Shaping a nanobody to the loops of a RidA family protein

A phenylalanine sits in a loop of the target, a RidA family protein from Paraburkholderia, offering its aromatic ring among mostly polar neighbours. That loop, together with a stretch near the N-terminus and a loop near the C-terminus, forms the site addressed here by a nanobody of 121 residues. All structures and binding effects described are model predictions, and none is an experimental finding.

Target sequence: MTIQRTETSRRMSQAVRAGNTIYIAGQLAYDNQFADAKTQTTEILDRIDRLLAVHGANRENLVSATVWLSDIRYFHEINEVWDAWVPEGHAPGRACIESKIAFDGYKIEIQAIAYLSSDA

Starting nanobody sequence: EVQLVESGGGLVQPGGSLRLSCAASGSTLSNANNAWYRQAPGKGRELVAGILRSGSTKYADSVKGRFTISRDNAKNTLYLQMNSLRPEDTAVYYCAFIRASRDYYELTQYWGQGTLVTVSS

Predicted structure:
């Protein structure tokens, strides 16, 4: 089993592929700090798309997602973006919870896991 | 070493204006998101205004239309123009420099020492 890491810094990698499993680090909307929750969600999902593609995966391969909201009142608006992004019939197992995010100005953070069932 | 030095605070009457400055050294402000925060006695620190690396600006509802954040890239200085000041604007004002590392996976937030703004008659 090989381990491949993408965009590795001193303390973390943005994505890690171990065999057929791809672990996506919690994503923040770095380019849209202080923006509304929908704008931040759009950036985060674009980042997830890019990280999946680096490892030969796409949205259909998502098996798990955890969504942290700084305020649960963002639930419906971020789901408008999420629901448009998720392929029909391929929604991952998802938790969506309220929690303080470690850095000010971010309303949403998403961590995800993908799986490649037939990668040779 | 990143250093941020605020200036321009003082005592002002309600309805008055002040311009706060934040001179930065050790890094370039336009390569990061910048912000002004404030902290009134006994209260938490709150966002007043932000300016993104892109130049896009954001304001707290309580200051929208009265305060303007701007950045002078040639002088490496962040500004907050505060008009129509009210007693509830009384606080220590801090500038913040929020650097994402070049790889976007570390956030480092730097603060100045603060400058006091007092709005009273």
């Amino acid at each position: 089993m090989t381990i491949q890491r993408t965009e590795t810094s001193r303390r973390m990698s943005q994505a890690v592929r171990a065999g057929n499993t791809i672990y996506i680090a919690g994503q923040l909307a770095y380019d849209n700090q202080f923006a509304d929750a929908k704008t931040q969600t759009t950036e985060i999902l674009d980042r997830i798309d890019r990280l999946l593609a680096v490892h030969g995966a796409n949205r259909e391969n998502l098996v798990s997602a955890t969504v942290w909201l700084s305020d649960i009142r963002y639930f419906h608006e971020i789901n408008e973006v999420w629901d448009a992004w998720v392929p029909e019939g391929h929604a991952p197992g998802r938790a969506c919870i309220e929690s303080k995010i470690a850095f000010d100005g971010y309303k949403i953070e998403i961590q995800a896991i993908a799986y490649l069932s037939s990668d040779a | 070493e990143v250093q941020l030095v605020e200036s321009g605070g003082g005592l002002v009457q309600p309805g008055g204006s002040l311009r706060l400055s934040c001179a930065a050294s050790g890094s370039t402000l336009s390569n990061a998101n910048n912000a002004w925060y404030r902290q009134a006695p006994g209260k938490g620190r709150e966002l007043v205004a932000g300016i993104l690396r892109s130049g896009s600006t954001k304001y707290a509802d309580s200051v929208k239309g009265r305060f303007t954040i701007s950045r002078d890239n040639a002088k490496n200085t962040l500004y907050l123009q505060m008009n129509s000041l009210r007693p509830e604007d009384t606080a220590v004002y801090y500038c913040a420099f929020i650097r994402a590392s070049r790889d976007y996976y570390e956030l480092t937030q730097y603060w100045g020492q603060g400058t006091l703004v007092t709005v009273s008659s």

Residues are numbered sequentially along each chain, not by an antibody convention. In the starting design, the binder's Ala35, Leu47 and Lys58 gather around that phenylalanine, the target's Phe34. The binder's Asn33 hydrogen-bonds to the target's Gln33 and to the backbone of its Tyr30, while framework residue Tyr37 hydrogen-bonds to the target's Asp104. The binder's CDR3 loop stretches across the rest of the site. Each candidate is made from the best design so far and compared with it, and every substitution is in the binder.

The first candidate carries I98L, in CDR3, and its predicted interface is better than that of the starting design. Isoleucine lies against the target's Gln33, whereas leucine reaches Phe34. Leucine branches one carbon farther from the backbone, which may let it find the more hydrophobic partner. The gain comes even though the binder's Lys58 loses contact with the target's Ala35 and its Glu106 loses a salt bridge to the target's Arg11. Leu98 is carried forward.

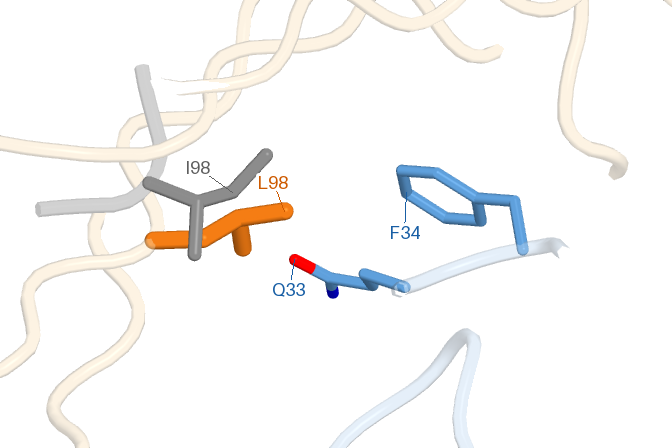
I98L beside the target's Gln33 and Phe34, with the old side chain in gray, the new one in orange and target residues in blue. Each close-up shows one of several predicted models, with close polar atoms joined by dashes; some don't hold up in repeat predictions, and the text doesn't count them.

For K58Y, in CDR2, the model's call is again better. Lysine touches only the target's Phe34, while tyrosine rests on both Phe34 and Ala35, and the binder's Leu52 gains contacts with the target's Asn32 and Phe34. A broad, uncharged ring is plausibly a better cover for this nonpolar patch than a flexible chain ending in a charge. Tyr58 joins Leu98 in the best design so far.

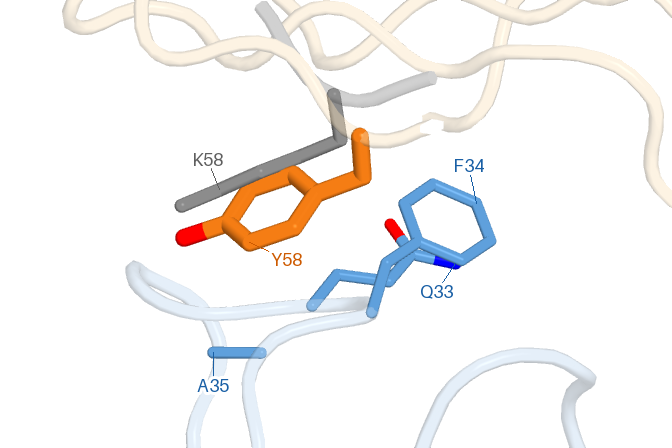
K58Y with the target's Gln33, Phe34 and Ala35.

D103R, a charge reversal in CDR3, keeps predicted binding steady. Aspartate lies against the target's Ser9, and arginine only grazes Glu7. The binder's Asn33 and Leu98 gain hydrogen bonds involving the backbone at the target's Tyr30, to no net advantage. Position 103 seems too peripheral for its charge to matter, and the substitution is not kept.

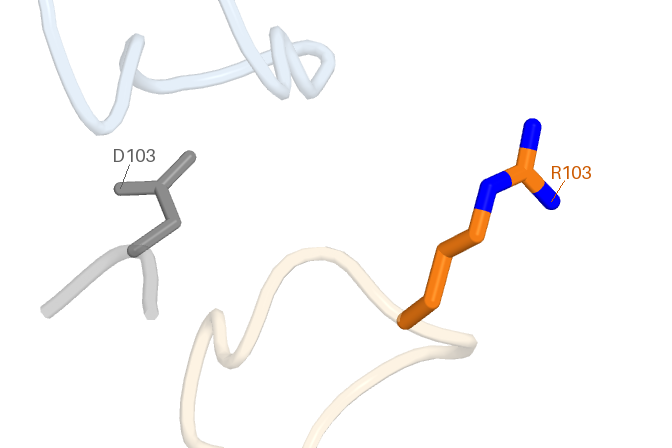
D103R, with the old binder laid onto the new pose and no target residue near enough to be drawn.

With Y105I, also in CDR3, the computed strength of binding stays about the same. The tyrosine has no consistent partner in the best design so far. Isoleucine meets the target's Ser9 and Met12, and the binder's Tyr104 comes to rest on the target's Tyr30. New contacts evidently need not make a better interface, and Tyr105 remains.

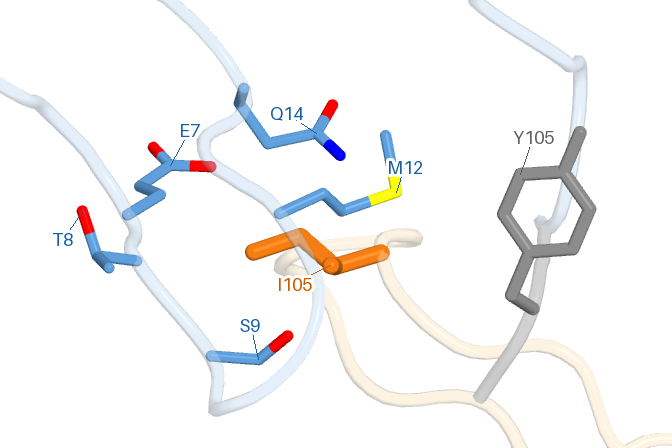
Y105I near the target's Glu7, Thr8, Ser9, Met12 and Gln14, with the old binder laid onto the new pose.

The next candidate combines L52F in CDR2 with S101Y in CDR3, and its modelled interface is far worse than that of the best design so far. Leu52 fits against the target's Asn32, Gln33 and Phe34, but phenylalanine retains only the latter two, and the binder's Tyr58 loses the target's Ala35. Tyr101 reaches the target's Ser9, where serine had no lasting contact, and the binder's Tyr105 picks up Glu7. A rigid ring at 52 may crowd the packing around Phe34, although the two substitutions cannot be judged separately. Both are discarded.

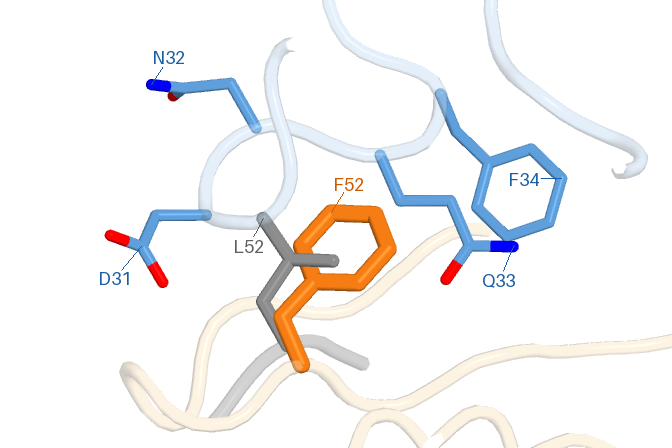
L52F with the target's Asp31, Asn32, Gln33 and Phe34.

For R102L with E106S, both in CDR3, the prediction is no real difference. Neither arginine nor leucine at 102 holds on to the target. Glu106, which in the best design so far is again modelled in a salt bridge with the target's Arg11, gives way to a serine that hardly reaches it. Exposed salt bridges often contribute little because water competes for both charges, and that may be so here. Neither substitution is adopted.

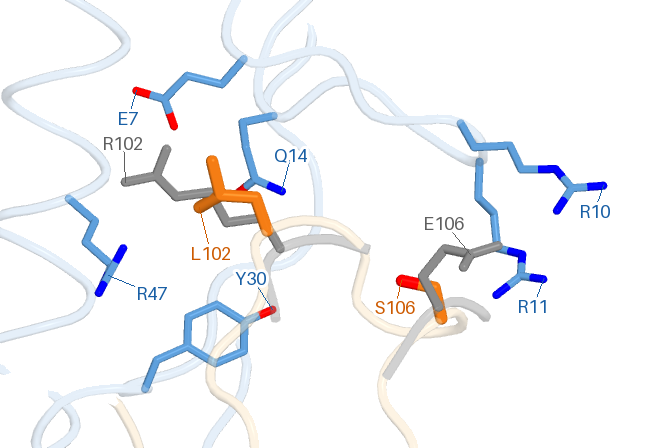
E106S and R102L with the target's Glu7, Arg10, Arg11, Gln14, Tyr30 and Arg47.

Y105E leaves predicted binding essentially where it is. Like the tyrosine it replaces, the glutamate forms no stable contact with the target, despite the arginines in this region. An opposite charge in the neighbourhood is apparently not enough to help, and the design is unchanged.

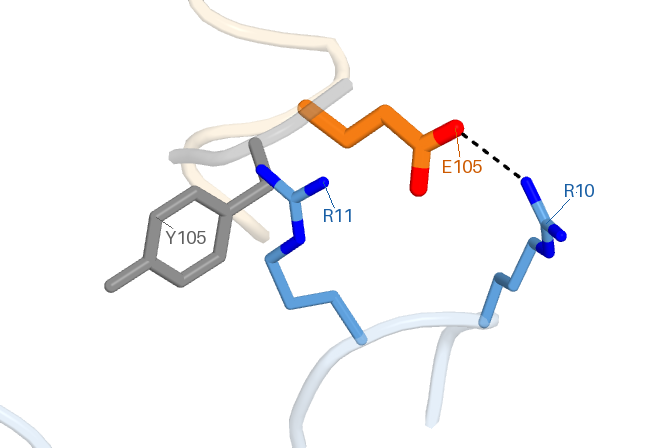
Y105E near the target's Arg10 and Arg11.

When Y104I and Y105D are made together, the expected strength of binding again holds level. Neither tyrosine has a steady partner beforehand. Ile104 now nestles against the target's Met12, Tyr30 and Phe103, while Asp105 lies along Arg11, making a salt bridge to its side chain and a hydrogen bond to its backbone. These contacts look favorable and do not explain the lack of improvement. The pair is set aside.

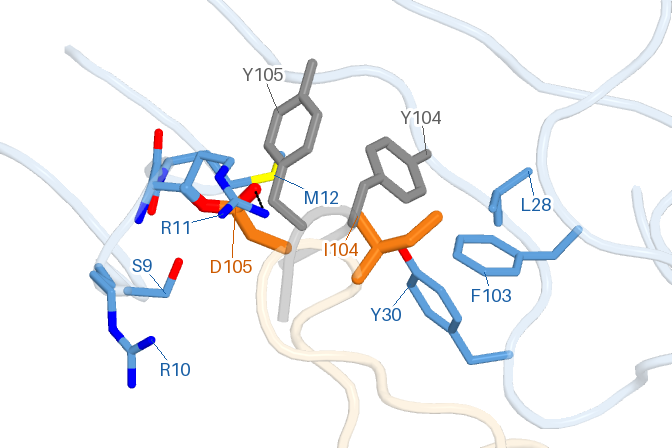
Y105D and Y104I with the target's Ser9, Arg10, Arg11, Met12, Leu28, Tyr30 and Phe103.

The interface computed for Y58M is worse than that of the best design so far. Methionine still touches the target's Phe34 but not Ala35, and the binder's Leu52 loses its own contact with Phe34. This roughly undoes what tyrosine brought, suggesting that a hydrophobic chain cannot stand in for the flat ring. Tyr58 stays.

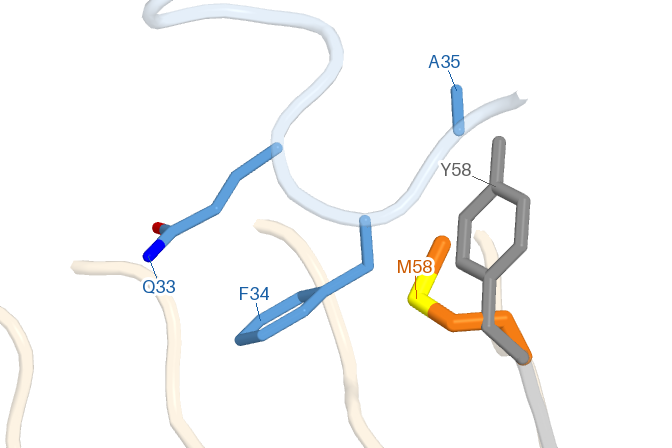
Y58M with the target's Gln33, Phe34 and Ala35.

For Y58A with Y105R, the model's verdict is far worse. Alanine keeps a contact with the target's Phe34 but gives up Ala35. Arg105 merely brushes the target's Met12 and Gln14, where tyrosine had no firm hold either. Since methionine at 58 is already unfavorable and position 105 has tolerated other residues, removing the ring at 58 is the likelier cause, though arginine is not tested alone. The candidate is dropped.

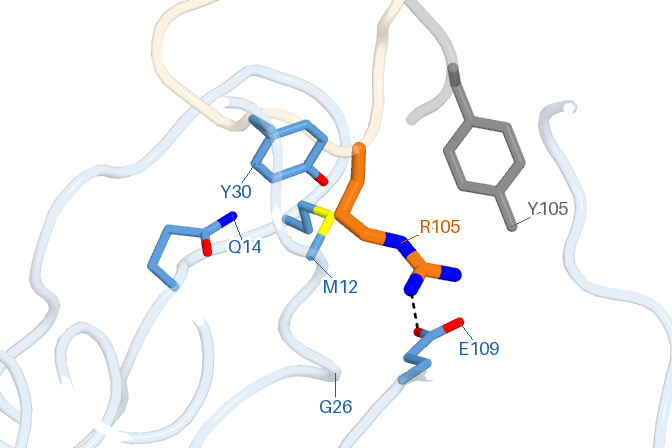
Y105R near the target's Met12, Gln14, Gly26, Tyr30 and Glu109, with the old binder laid onto the new pose.

A100I and L107M, both in CDR3, together raise predicted binding. Isoleucine presents a larger nonpolar surface to the target's Tyr30, which alanine already touches. Leu107 contacts only the target's Phe103 at this stage, whereas methionine reaches Leu28, Tyr30, Phe103 and Tyr106. Its long, unbranched side chain seems well suited to threading among these rings, but the gain belongs to the pair. Both are carried forward alongside Tyr58 and Leu98.

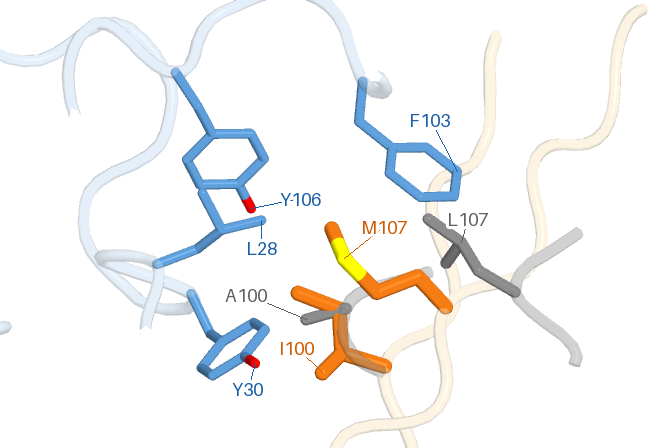
L107M and A100I with the target's Leu28, Tyr30, Phe103 and Tyr106.

With N33Y, in CDR1, the modelled strength of binding shrinks sharply. Asparagine hydrogen-bonds to the target's Gln33 and the backbone of Tyr30, while tyrosine lies on Gln33 and Phe34 and makes neither bond. The damage spreads: the binder's Ala35, Leu52 and Tyr58 lose the target's Phe34, Asn32 and Ala35, respectively. The small amide probably anchors this loop in a space too tight for a ring. Asn33 is retained.

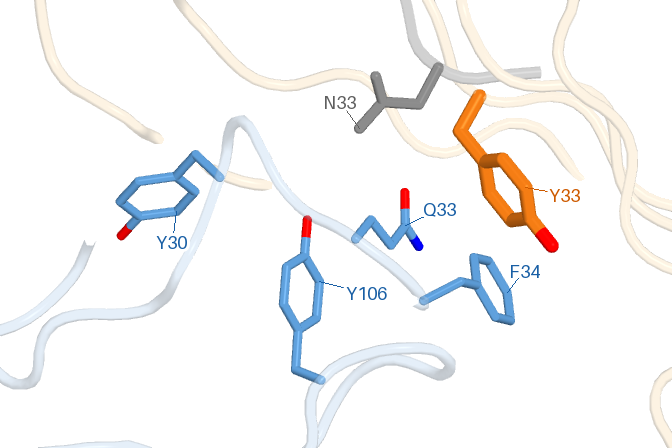
N33Y with the target's Tyr30, Gln33, Phe34 and Tyr106.

Y58E gives a predicted interface far worse than that of the best design so far. Glutamate touches the target's Phe34 and Ala35 just as tyrosine does, so the list of partners cannot account for the loss. A likely reason is the cost of holding a carboxylate against a nonpolar patch, perhaps compounded by the target's nearby Asp36. Farther away, the binder's Tyr104 and Tyr105 lose contacts they have by now formed with the target's Glu7 and Arg47. Tyr58 again stays.

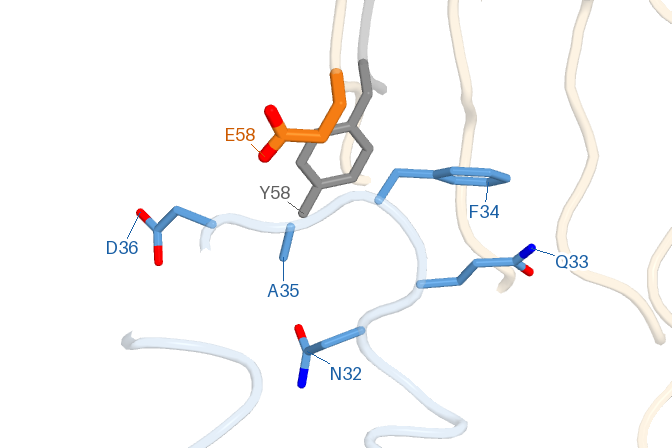
Y58E with the target's Asn32, Gln33, Phe34, Ala35 and Asp36.

For D103T, the computed call is no difference. Aspartate and threonine both just skim the target's Glu7, and a new backbone hydrogen bond between the binder's Tyr104 and the target's Gln14 brings no evident benefit. Negative, positive and neutral side chains have thus fared alike at 103, and aspartate is left in place.

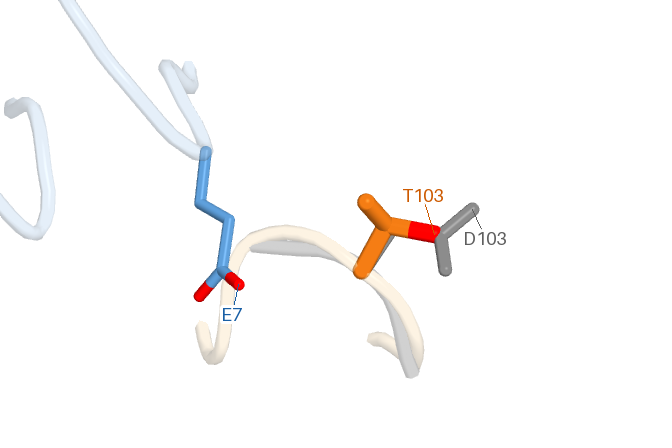
D103T beside the target's Glu7.

Y105K with M107N lowers predicted binding. In the best design so far, Tyr105 lies against the target's Gln14, Tyr30 and Arg47 and hydrogen-bonds to Arg47, whereas lysine touches only Met12. Asn107 keeps just Phe103 of methionine's four partners. The binder also shifts: its Leu98 moves from the target's Phe103 and Tyr106, where it has come to sit, to Phe34, and its Ala35 loses Phe34. A short polar residue probably suits the hydrophobic cluster poorly, but losing Tyr105 may contribute too. Neither substitution is kept.

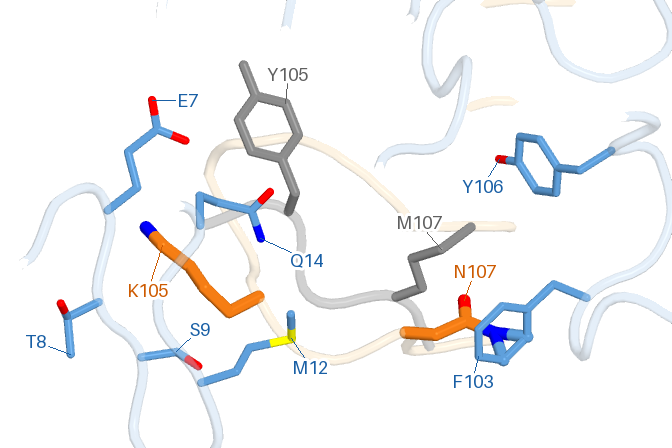
Y105K and M107N with the target's Glu7, Thr8, Ser9, Met12, Gln14, Phe103 and Tyr106.

With I100V and M107I, the expected strength of binding falls. Valine still touches the target's Tyr30, with one carbon fewer. Ile107 keeps Tyr30, Phe103 and Tyr106 but falls short of Leu28, and the binder's Leu98 again trades the target's Phe103 and Tyr106 for Phe34. Both replacements are hydrophobic, so size and reach appear to matter, though their separate effects are unknown. Ile100 and Met107 remain.

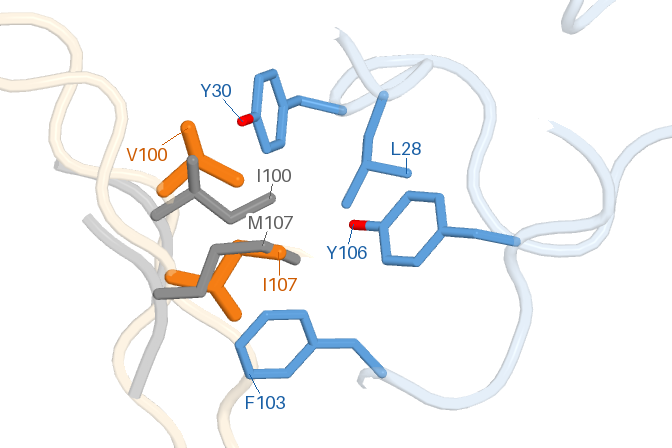
M107I and I100V with the target's Leu28, Tyr30, Phe103 and Tyr106.

The best design overall carries K58Y, I98L, A100I and L107M. It is predicted to bind far better than the starting nanobody, and its interface is modelled with confidence.

Final nanobody sequence: EVQLVESGGGLVQPGGSLRLSCAASGSTLSNANNAWYRQAPGKGRELVAGILRSGSTYYADSVKGRFTISRDNAKNTLYLQMNSLRPEDTAVYYCAFLRISRDYYEMTQYWGQGTLVTVSS

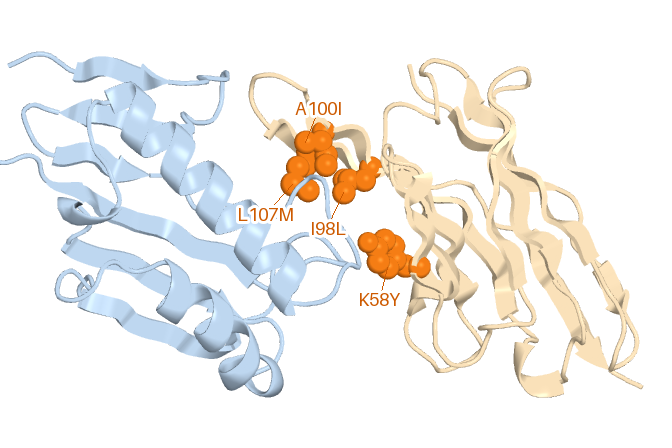
The whole final complex, with the target in pale blue, the binder in pale orange and the side chains that differ from the start as orange spheres.

For this target, the predictions favor close nonpolar packing on two patches. At the target's Phe34 and Ala35, they prefer tyrosine at binder position 58, accompanied by Ala35, Leu47 and Leu52 of the binder. At the cluster formed by the target's Leu28, Tyr30, Phe103 and Tyr106, they prefer leucine at 98 and the pairing of isoleucine at 100 with a long, flexible methionine at 107. The binder's Asn33 supplies hydrogen bonds to the target's Gln33 and Tyr30 backbone, and its Tyr37, never varied, supplies one to the target's Asp104.

The predictions argue against a bulky ring at 33 and against charged or non-aromatic side chains at 58. Less certainly, because these changes come only in pairs, they disfavor larger rings at 52 and 101 and shorter or polar residues in the hydrophobic cluster. Binder positions 102 to 106 are mostly tolerant, although Tyr105 is well engaged in the final design, and neither making nor breaking a salt bridge to the target's Arg11 appreciably moves predicted binding.